# An antibody Fv against GrlR

The target is the type III secretion system negative regulator GrlR from Microvirga mediterraneensis.

Target sequence: MEEGLYKVLFQTQLGQGTGVVTVREGRLTGGDSVMYYTGEYTIAQGGIDARLVADTHSVMPGIMSVLGLPKARLHLKGVAEGQSAHLSGTSPDHPGLSFEATLTRLAD

Starting Fv, with each chain numbered sequentially: VH: EVQLQQSGPGLVKPSQTLSLTCAISGDSISNSTSMWNWIRQSPSRGLEWLGRTQLNTKWYNDYAVSVKSRITINPDTSKNQFSLQLNSVTPEDTAVYYCARIPLEKLPGYISFKGTVWGQGTMVTVSS VL: QAVVTQPASVSGSPGQSITISCTGTSSDVGGFYLVSWYQQHPGKAPKLIIYEVSKRPSGISYRFSGSKSGNTASLTISGLQAEDEANYYCSSFALLWSFGGGTKVTVL

The predicted pose of the binder on its target:
Amino acid sequence: MEEGLYKVLFQTQLGQGTGVVTVREGRLTGGDSVMYYTGEYTIAQGGIDARLVADTHSVMPGIMSVLGLPKARLHLKGVAEGQSAHLSGTSPDHPGLSFEATLTRLAD
Amino acid sequence: EVQLQQSGPGLVKPSQTLSLTCAISGDSISNSTSMWNWIRQSPSRGLEWLGRTQLNTKWYNDYAVSVKSRITINPDTSKNQFSLQLNSVTPEDTAVYYCARIPLEKLPGYISFKGTVWGQGTMVTVSS
Amino acid sequence: QAVVTQPASVSGSPGQSITISCTGTSSDVGGFYLVSWYQQHPGKAPKLIIYEVSKRPSGISYRFSGSKSGNTASLTISGLQAEDEANYYCSSFALLWSFGGGTKVTVL
Repeated sequence: MEEGLYKVLFQTQLGQGTGVVTVREGRLTGGDSVMYYTGEYTIAQGGIDARLVADTHSVMPGIMSVLGLPKARLHLKGVAEGQSAHLSGTSPDHPGLSFEATLTRLAD
Repeated sequence: EVQLQQSGPGLVKPSQTLSLTCAISGDSISNSTSMWNWIRQSPSRGLEWLGRTQLNTKWYNDYAVSVKSRITINPDTSKNQFSLQLNSVTPEDTAVYYCARIPLEKLPGYISFKGTVWGQGTMVTVSS
Repeated sequence: QAVVTQPASVSGSPGQSITISCTGTSSDVGGFYLVSWYQQHPGKAPKLIIYEVSKRPSGISYRFSGSKSGNTASLTISGLQAEDEANYYCSSFALLWSFGGGTKVTVL
């Protein structure tokens, strides 16, 4: 997986969203209009394992993130191929969450 | 105006399967901004959410932990309705069963909940 | 599944204000969770009276108000009337939908 800035398209049972994430030196950092993400990834034999925390940077009354929590750990696995990756998994803080993400490289 | 009409038997013998149907008018079971739920109520446990089905790019089903091993909720797009099946019932499953619609407003990455619409309720007794 | 707790009963005299509390863990009531309140008279289906913590549906009296602080949501009924005698349920919506045990309101 090439390092760089990626668009992330994510989906759960509750809905969908988009954000941006930097993938570099085993670290993931990024965000969207309300949440930011920090975490780490490892790549072995085309497989990717990622562990993130998504946390709220801006509170909006009456609105809930598609993660269903204001702060959630995400444990994701999938495949990485050049300039793209597909990840899926769940949260230990919200068991039963179905999380999927597609990462597409935008820039260095 | 959205309305929910429930149907199904009011008496079920222990160890059998409880089956109920909720017919939808004024909305579509395939509306991606609606969630379709089953709830029950007994004097001893109050209101208890059982599960839901929804179409959000694909069908998702989510079930309460207490019934997860025994419950199935199925959409029926041709009849515009959804069903509840609860297997291996005991007298503890005696309750009034409600179906309910939750309309959502969906934004990128976020949702808001715009109310609820309830069916009329179906009293189900589990007894020999 | 998350537990949301309410007092078993609350009473008040006509014209007074009463408050019903609803307490959960940070995964059910805290932060961004969508808290709603339902009124139920005997033999009837629950009726939504407050959604998104503090919003009233059309047709609901302004005497009903909702608020949240930390992991505790509150329903306040001002100007208590005889018809307010009912059971009141809070709920927290996330990936799972959780109801409190209900509060019987008695008008003295």

All structures and changes in binding described here come from computation, not from experiment.

## The polar edge and the hydrophobic loop

The first mutant combines VH Lys58Leu with VL Leu34Arg, and predicted affinity falls sharply. In the starting design, VH Lys58 forms a salt bridge with target Glu100, and VL Leu34 rests against target Gly62 and Met64. The mutant cannot be placed reliably on the target, so its contacts are unknown. Removing a charge pair and putting a charge beside a methionine could both be costly.

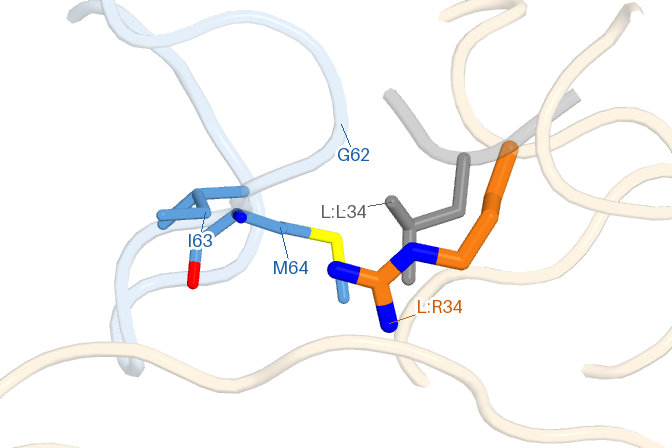
VL Leu34Arg near target Gly62, Ile63 and Met64, with the old side chain in gray, the new one in orange and target residues in blue. In every panel, a dashed line is a polar contact in that particular model; the text follows the consensus of the predictions, so the two can differ.

VH Ser112Arg with VL Ala94Gly has a positive predicted effect. VH Arg112 lies against target Ile63 as the serine did, while VL Gly94 only grazes target Leu14 and Met64, much like the alanine. VH Asn56 loses its hydrogen bond to the backbone of target Gln13. These contacts do not explain the gain. The mutant becomes the parent sequence, on which further substitutions are made until another improves on it.

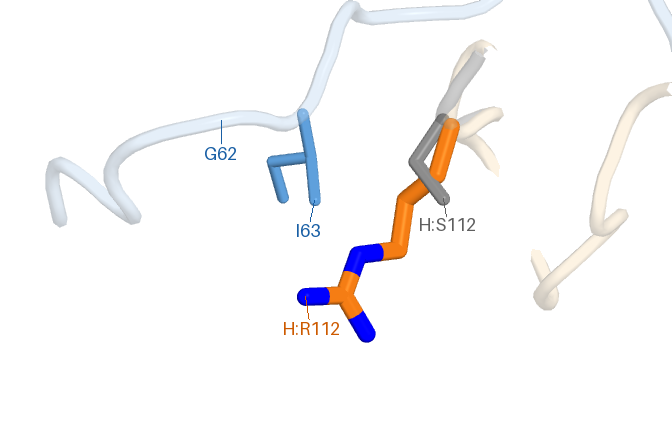
VH Ser112Arg beside target Gly62 and Ile63.

With VL Phe93Tyr/Gly94Pro, predicted affinity falls. VL Tyr93 keeps the contact with target Met64 and adds target Gly68, but VL Pro94 has no stable partner. Elsewhere, the salt bridge from VH Lys58 disappears, as do the hydrogen bond from VH Tyr60 to target Gln11 and the contact of VL Leu95 with target Gln13. Proline restricts the backbone, so a reshaped CDR-L3 may shift the whole Fv.

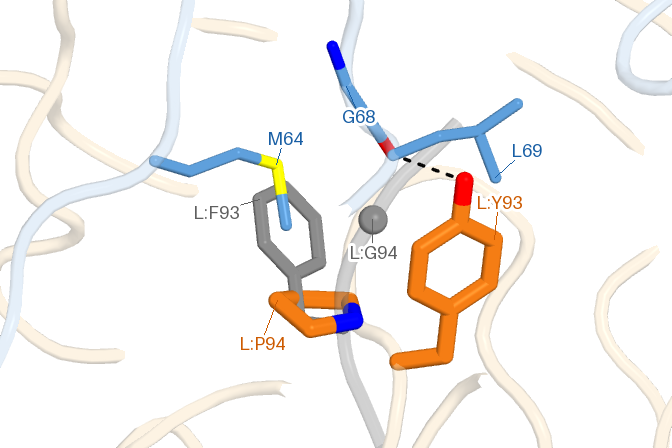
VL Phe93Tyr/Gly94Pro near target Met64, Gly68 and Leu69, with the old binder laid onto the new pose.

Predicted affinity rises with VH Thr57Asn/Pro103Leu and VL Gly30Leu. Like the threonine before it, VH Asn57 lies against target Gln11 and hydrogen-bonds to it. Neither of the other positions holds the target before or after, and VL Leu95 loses touch with target His94. An effect on loop shape is possible, but the contacts offer no clear cause. All three substitutions enter the parent sequence.

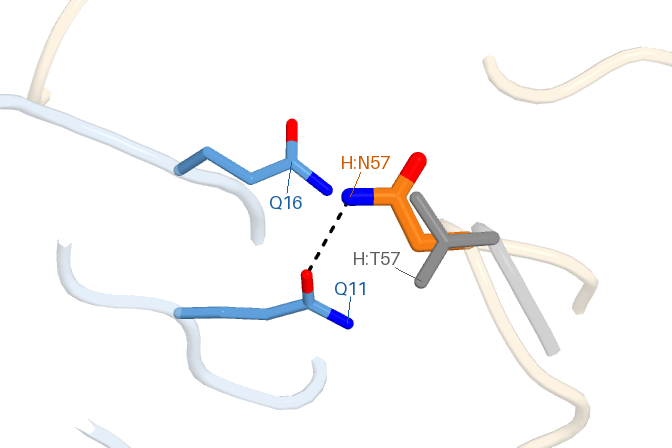
VH Thr57Asn beside target Gln11 and Gln16.

## The CDR-H3 tip and VH Tyr60

VH Gly109Met/Tyr110Ile leaves predicted affinity about level and is not kept. VH Met109 retains the glycine's main-chain hydrogen bonds to target Gln16 and Val66, and it adds contact with target Phe10, Gly17, Thr18, Asp32 and Val34. VH Ile110 still meets target Ile63 but lacks the tyrosine's reach to target Val34. There appears to be room for a side chain at VH position 109, though filling it brings no net gain in this pairing.

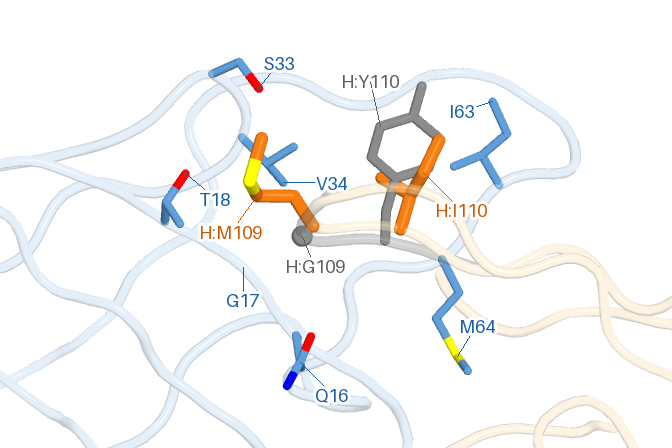
VH Gly109Met/Tyr110Ile among target Gln16, Gly17, Thr18, Val34 and Ile63.

For VH Tyr60Ser/Gly109Trp, the predicted effect is negative. VH Tyr60 hydrogen-bonds to target Gln11 and covers target Thr12, Gln13 and Ser98, whereas the much shorter serine makes no lasting contact. VH Trp109 preserves the main-chain bonds, adds a bond to the backbone of target Thr18 and leans on target Asp32 and Val34. VH Asn56 also loses its backbone bond to target Gln11. The missing tyrosine is a likely cause, although the bulky tryptophan may contribute.

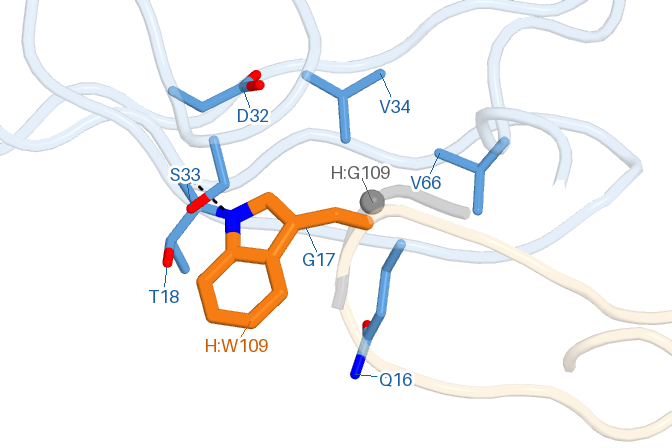
VH Gly109Trp among target Gln16, Thr18, Asp32, Val34 and Val66.

VH Tyr60Pro/Ile111Met makes predicted affinity fall steeply. VH Met111 keeps the isoleucine's contacts with target Leu14 and Met64, including the main-chain bond to the latter, and extends to target Val66. VH Pro60, however, no longer engages the target, and VH Asn56 and Asn57 lose hydrogen bonds along target Gln11 and Thr12. New contacts from VH Lys58 and Trp59 to that strand suggest that CDR-H2 settles into a different, poorer fit.

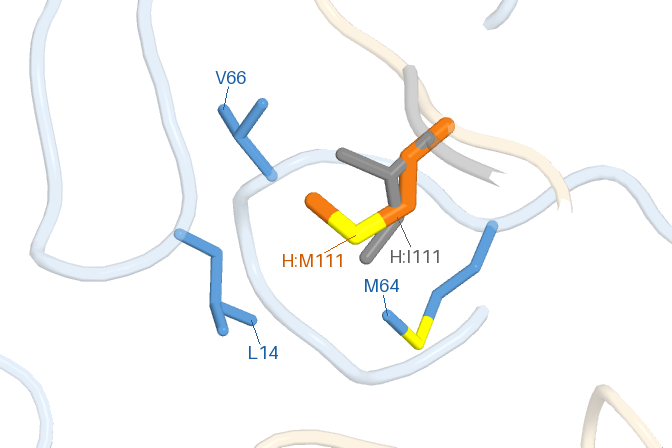
VH Ile111Met beside target Leu14, Met64 and Val66.

## The VL side

The predicted effect of VL Gly31Ser/Phe32Leu is roughly neutral, and the parent sequence stands. VL position 31 has no stable contact in either form. VL Phe32 lies across target Met64, Gly68, Leu69 and Pro70, and the leucine gives all of this up, while VL Leu95 regains target His94. The aromatic ring may therefore contribute less than its broad footprint suggests.

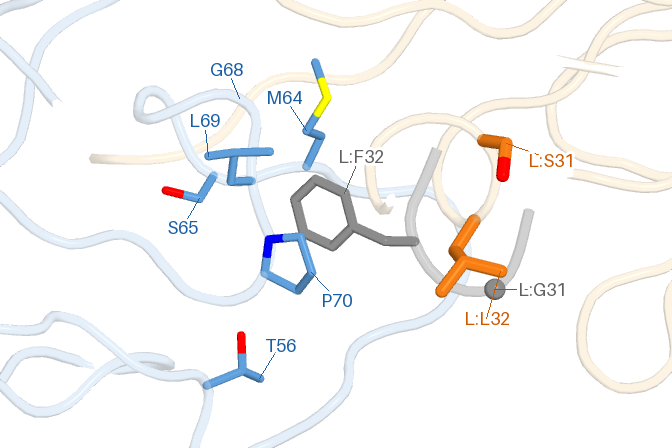
VL Gly31Ser/Phe32Leu near target Met64, Gly68, Leu69 and Pro70.

Predicted affinity falls for VL Leu34Arg/Leu95Asp. VL Arg34 stays against target Met64 but loses target Gly62. VL Asp95 trades the leucine's contacts with target Gln13 and Leu97 for target Gly68 and His94, forming a main-chain hydrogen bond with the glycine. Both substitutions put a charge where a leucine met nonpolar surface, and neither gains a salt bridge, so the cost of shedding water probably goes unpaid.

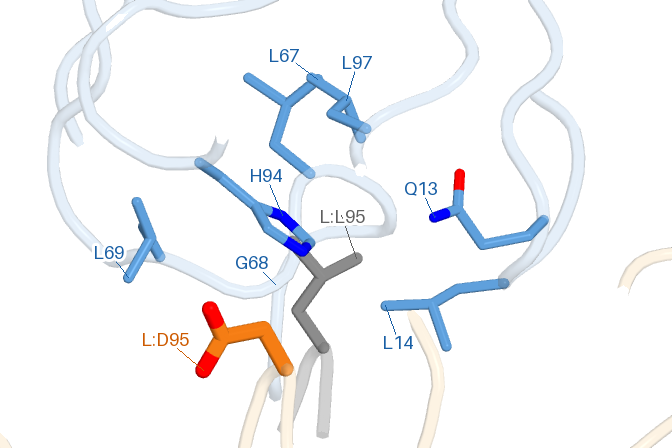
VL Leu95Asp among target Gln13, Gly68, His94 and Leu97.

## The VH loops and their VL neighbours

VH Asn57Ser/Ile111Leu produces little change in predicted affinity and is not carried forward. VH Ser57 hydrogen-bonds to target Gln16 in place of target Gln11. VH Leu111 reproduces the isoleucine's packing with target Leu14 and Met64, along with its main-chain bond. Each position keeps its chemical character, one small and polar and the other aliphatic, which may be why the pair is tolerated.

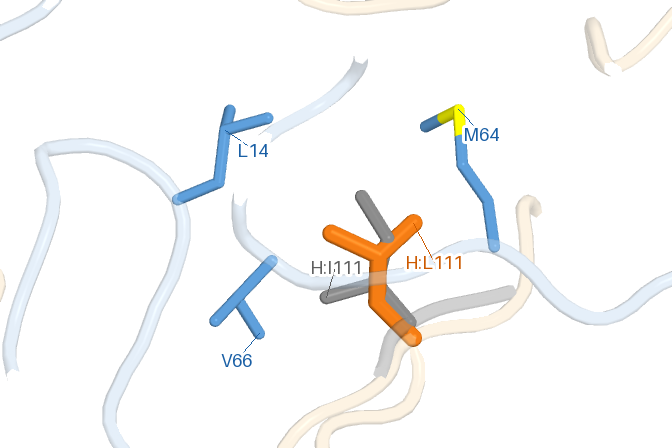
VH Ile111Leu beside target Leu14, Met64 and Val66.

With VH Gln54Ser/Arg112His, predicted affinity holds about steady, so the parent sequence is retained. VH Gln54 hydrogen-bonds to the backbone of target Gln13, a residue the serine only brushes. VH His112 remains against target Ile63 and adds a bond to the backbone of target Gly62, while VH Met35 comes to rest on target Leu14. The loss and the gains may cancel, or each may be minor.

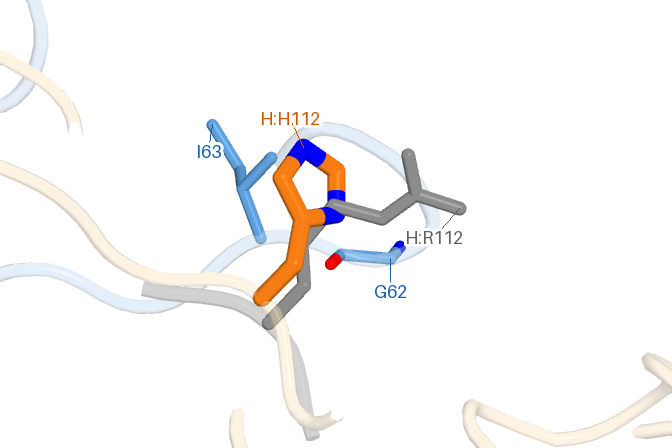
VH Arg112His beside target Gly62 and Ile63.

Combining VH Pro108Arg/Tyr110His with VL Gly94Tyr has a negative predicted effect. VH position 108 only skims the area around target Gln16 and Gly17 in either form. VH His110 keeps target Val34 and Ile63 and adds target Met64. VL Tyr94 meets target His94, replacing the glycine's faint contact with target Leu14, Met64 and Gly68. No major contact is lost, so the cause is unclear, though a more polar ring on a hydrophobic patch or altered loop flexibility could matter.

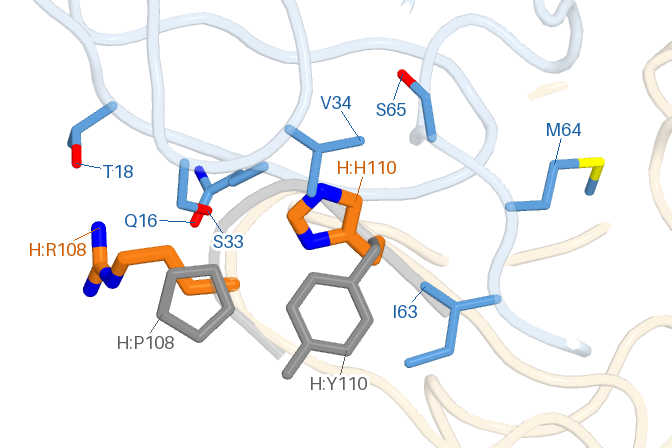
VH Pro108Arg/Tyr110His near target Gln16, Thr18, Val34, Ile63 and Met64.

VH Asn56Arg/Tyr60His with VL Leu34Val brings a large fall in predicted affinity. VH Asn56 hydrogen-bonds to target Gln11, Thr12 and Gln16, whereas the arginine engages target Gln13 instead. VH His60 holds none of the tyrosine's contacts, and VL Val34 keeps target Met64 but not target Gly62. VH Asn57 also leaves target Gln11, and the VH Lys58 salt bridge breaks. Much of the CDR-H2 network thus comes apart, though no single substitution can be blamed.

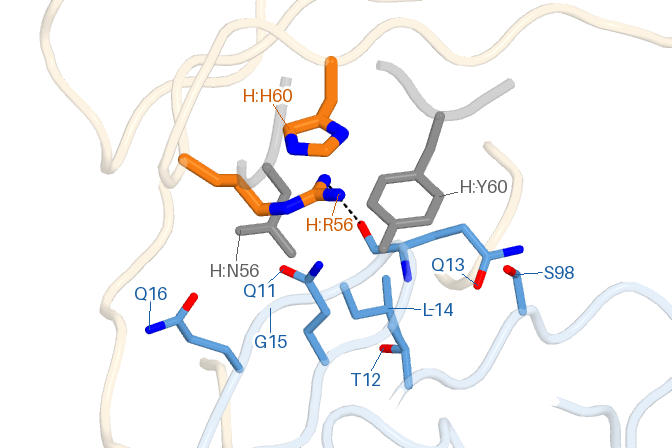
VH Asn56Arg/Tyr60His along target Gln11 to Gln16, with target Ser98.

The predicted effect of VH Asn56Lys/Ile111Phe is strongly negative. VH Lys56 rests on target Gly15 without any of the asparagine's hydrogen bonds. VH Phe111 retains the isoleucine's contacts and adds target Ser65 and Val66, yet the VH Lys58 salt bridge is lost and VH Tyr60 slips off target Thr12 and Ser98. As with arginine, a long cationic side chain seems ill suited to VH position 56. The larger ring at VH position 111 may also disturb the fit.

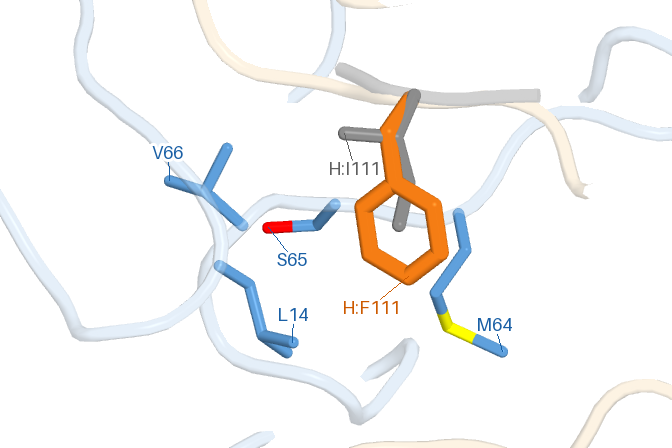
VH Ile111Phe beside target Leu14, Met64, Ser65 and Val66.

Predicted affinity is essentially unchanged by VH Tyr110Ile/Arg112Val, and neither substitution is kept. VH Ile110 holds target Ile63 and exchanges target Val34 for target Met64. VH Val112 makes only glancing contact with target Gly62 and Ile63. New hydrogen bonds from VH Asn56, VH Lys106 and VL Leu95 to the target backbone may offset the lost packing.

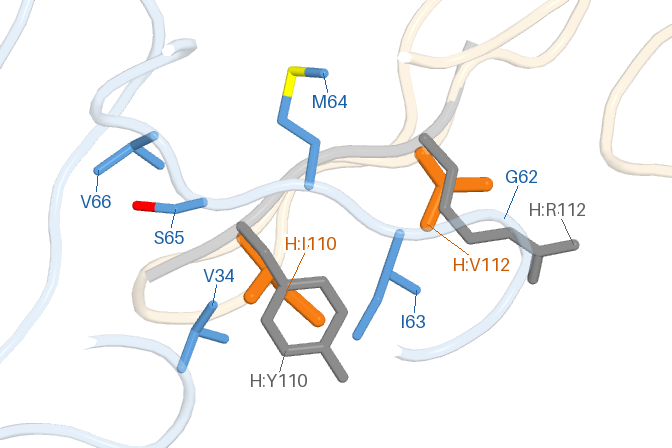
VH Tyr110Ile/Arg112Val near target Val34, Gly62, Ile63 and Met64.

With VH Gln54Asn and VL Phe32Lys, predicted affinity rises, and both join the parent sequence. VH Asn54 keeps the bond to the backbone of target Gln13 with a shorter side chain. VL Lys32 retains only target Pro70 from the phenylalanine's footprint. Meanwhile VH Met35, Asn56 and Asp62 gain packing against target Leu14, Gly15 and Gln13, respectively. The shorter amide may let VH sit closer, but its contribution cannot be separated from the lysine's.

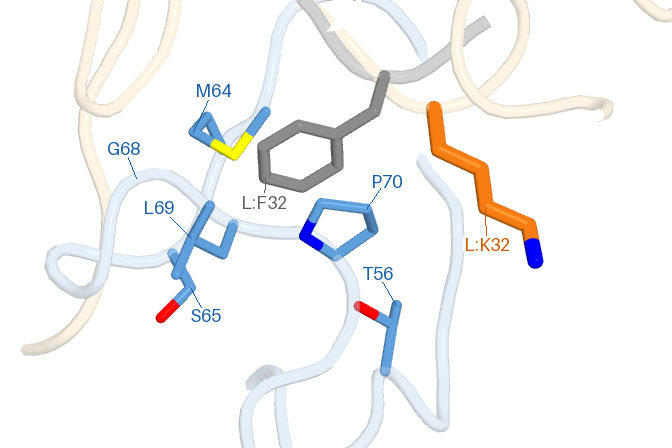
VL Phe32Lys near target Met64, Gly68, Leu69 and Pro70.

## The interface as a whole

The best design carries VH Gln54Asn/Thr57Asn/Pro103Leu/Ser112Arg and VL Gly30Leu/Phe32Lys/Ala94Gly. Its predicted affinity is far above that of the starting Fv, and its interface is modelled with confidence.

Final sequence: VH: EVQLQQSGPGLVKPSQTLSLTCAISGDSISNSTSMWNWIRQSPSRGLEWLGRTNLNNKWYNDYAVSVKSRITINPDTSKNQFSLQLNSVTPEDTAVYYCARILLEKLPGYIRFKGTVWGQGTMVTVSS VL: QAVVTQPASVSGSPGQSITISCTGTSSDVLGKYLVSWYQQHPGKAPKLIIYEVSKRPSGISYRFSGSKSGNTASLTISGLQAEDEANYYCSSFGLLWSFGGGTKVTVL

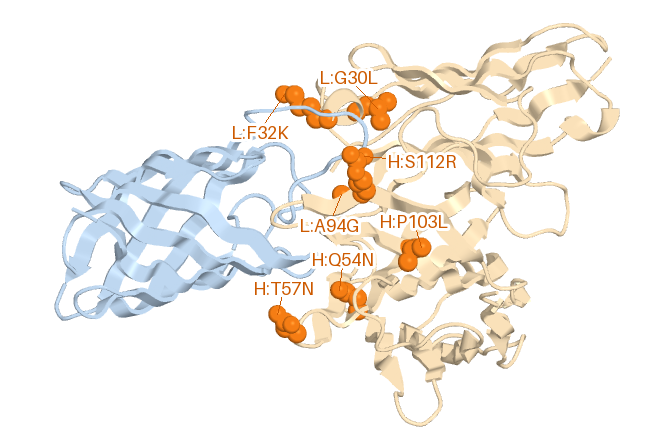
The whole final complex, with the target in pale blue, the binder in pale orange and the side chains that differ from the start as orange spheres.

Along target Gln11 to Gln16, the predictions favor a closely fitted polar CDR-H2. This means asparagine at VH positions 54 and 56, a small hydrogen-bonding residue at VH position 57, VH Tyr60 lying over the strand, and VH Lys58 paired with target Glu100. Every mutant that replaces VH Asn56, Lys58 or Tyr60 has lower predicted affinity, although each also carries other substitutions.

Around target Leu14, Val34, Ile63 and Met64, the models favor hydrophobic packing backed by main-chain hydrogen bonds from VH positions 109 and 111. Isoleucine or leucine suits VH position 111, tyrosine or isoleucine suits VH position 110, and leucine suits VL positions 34 and 95. VH position 112 and VL position 32 accept quite different side chains.

The predictions argue against long cationic residues at VH position 56, loss of VH Tyr60 or the salt bridge, charges at VL positions 34 and 95, and proline or tyrosine at VL position 94. Extra bulk at the CDR-H3 tip adds contacts, but none of the mutants carrying it gains predicted affinity.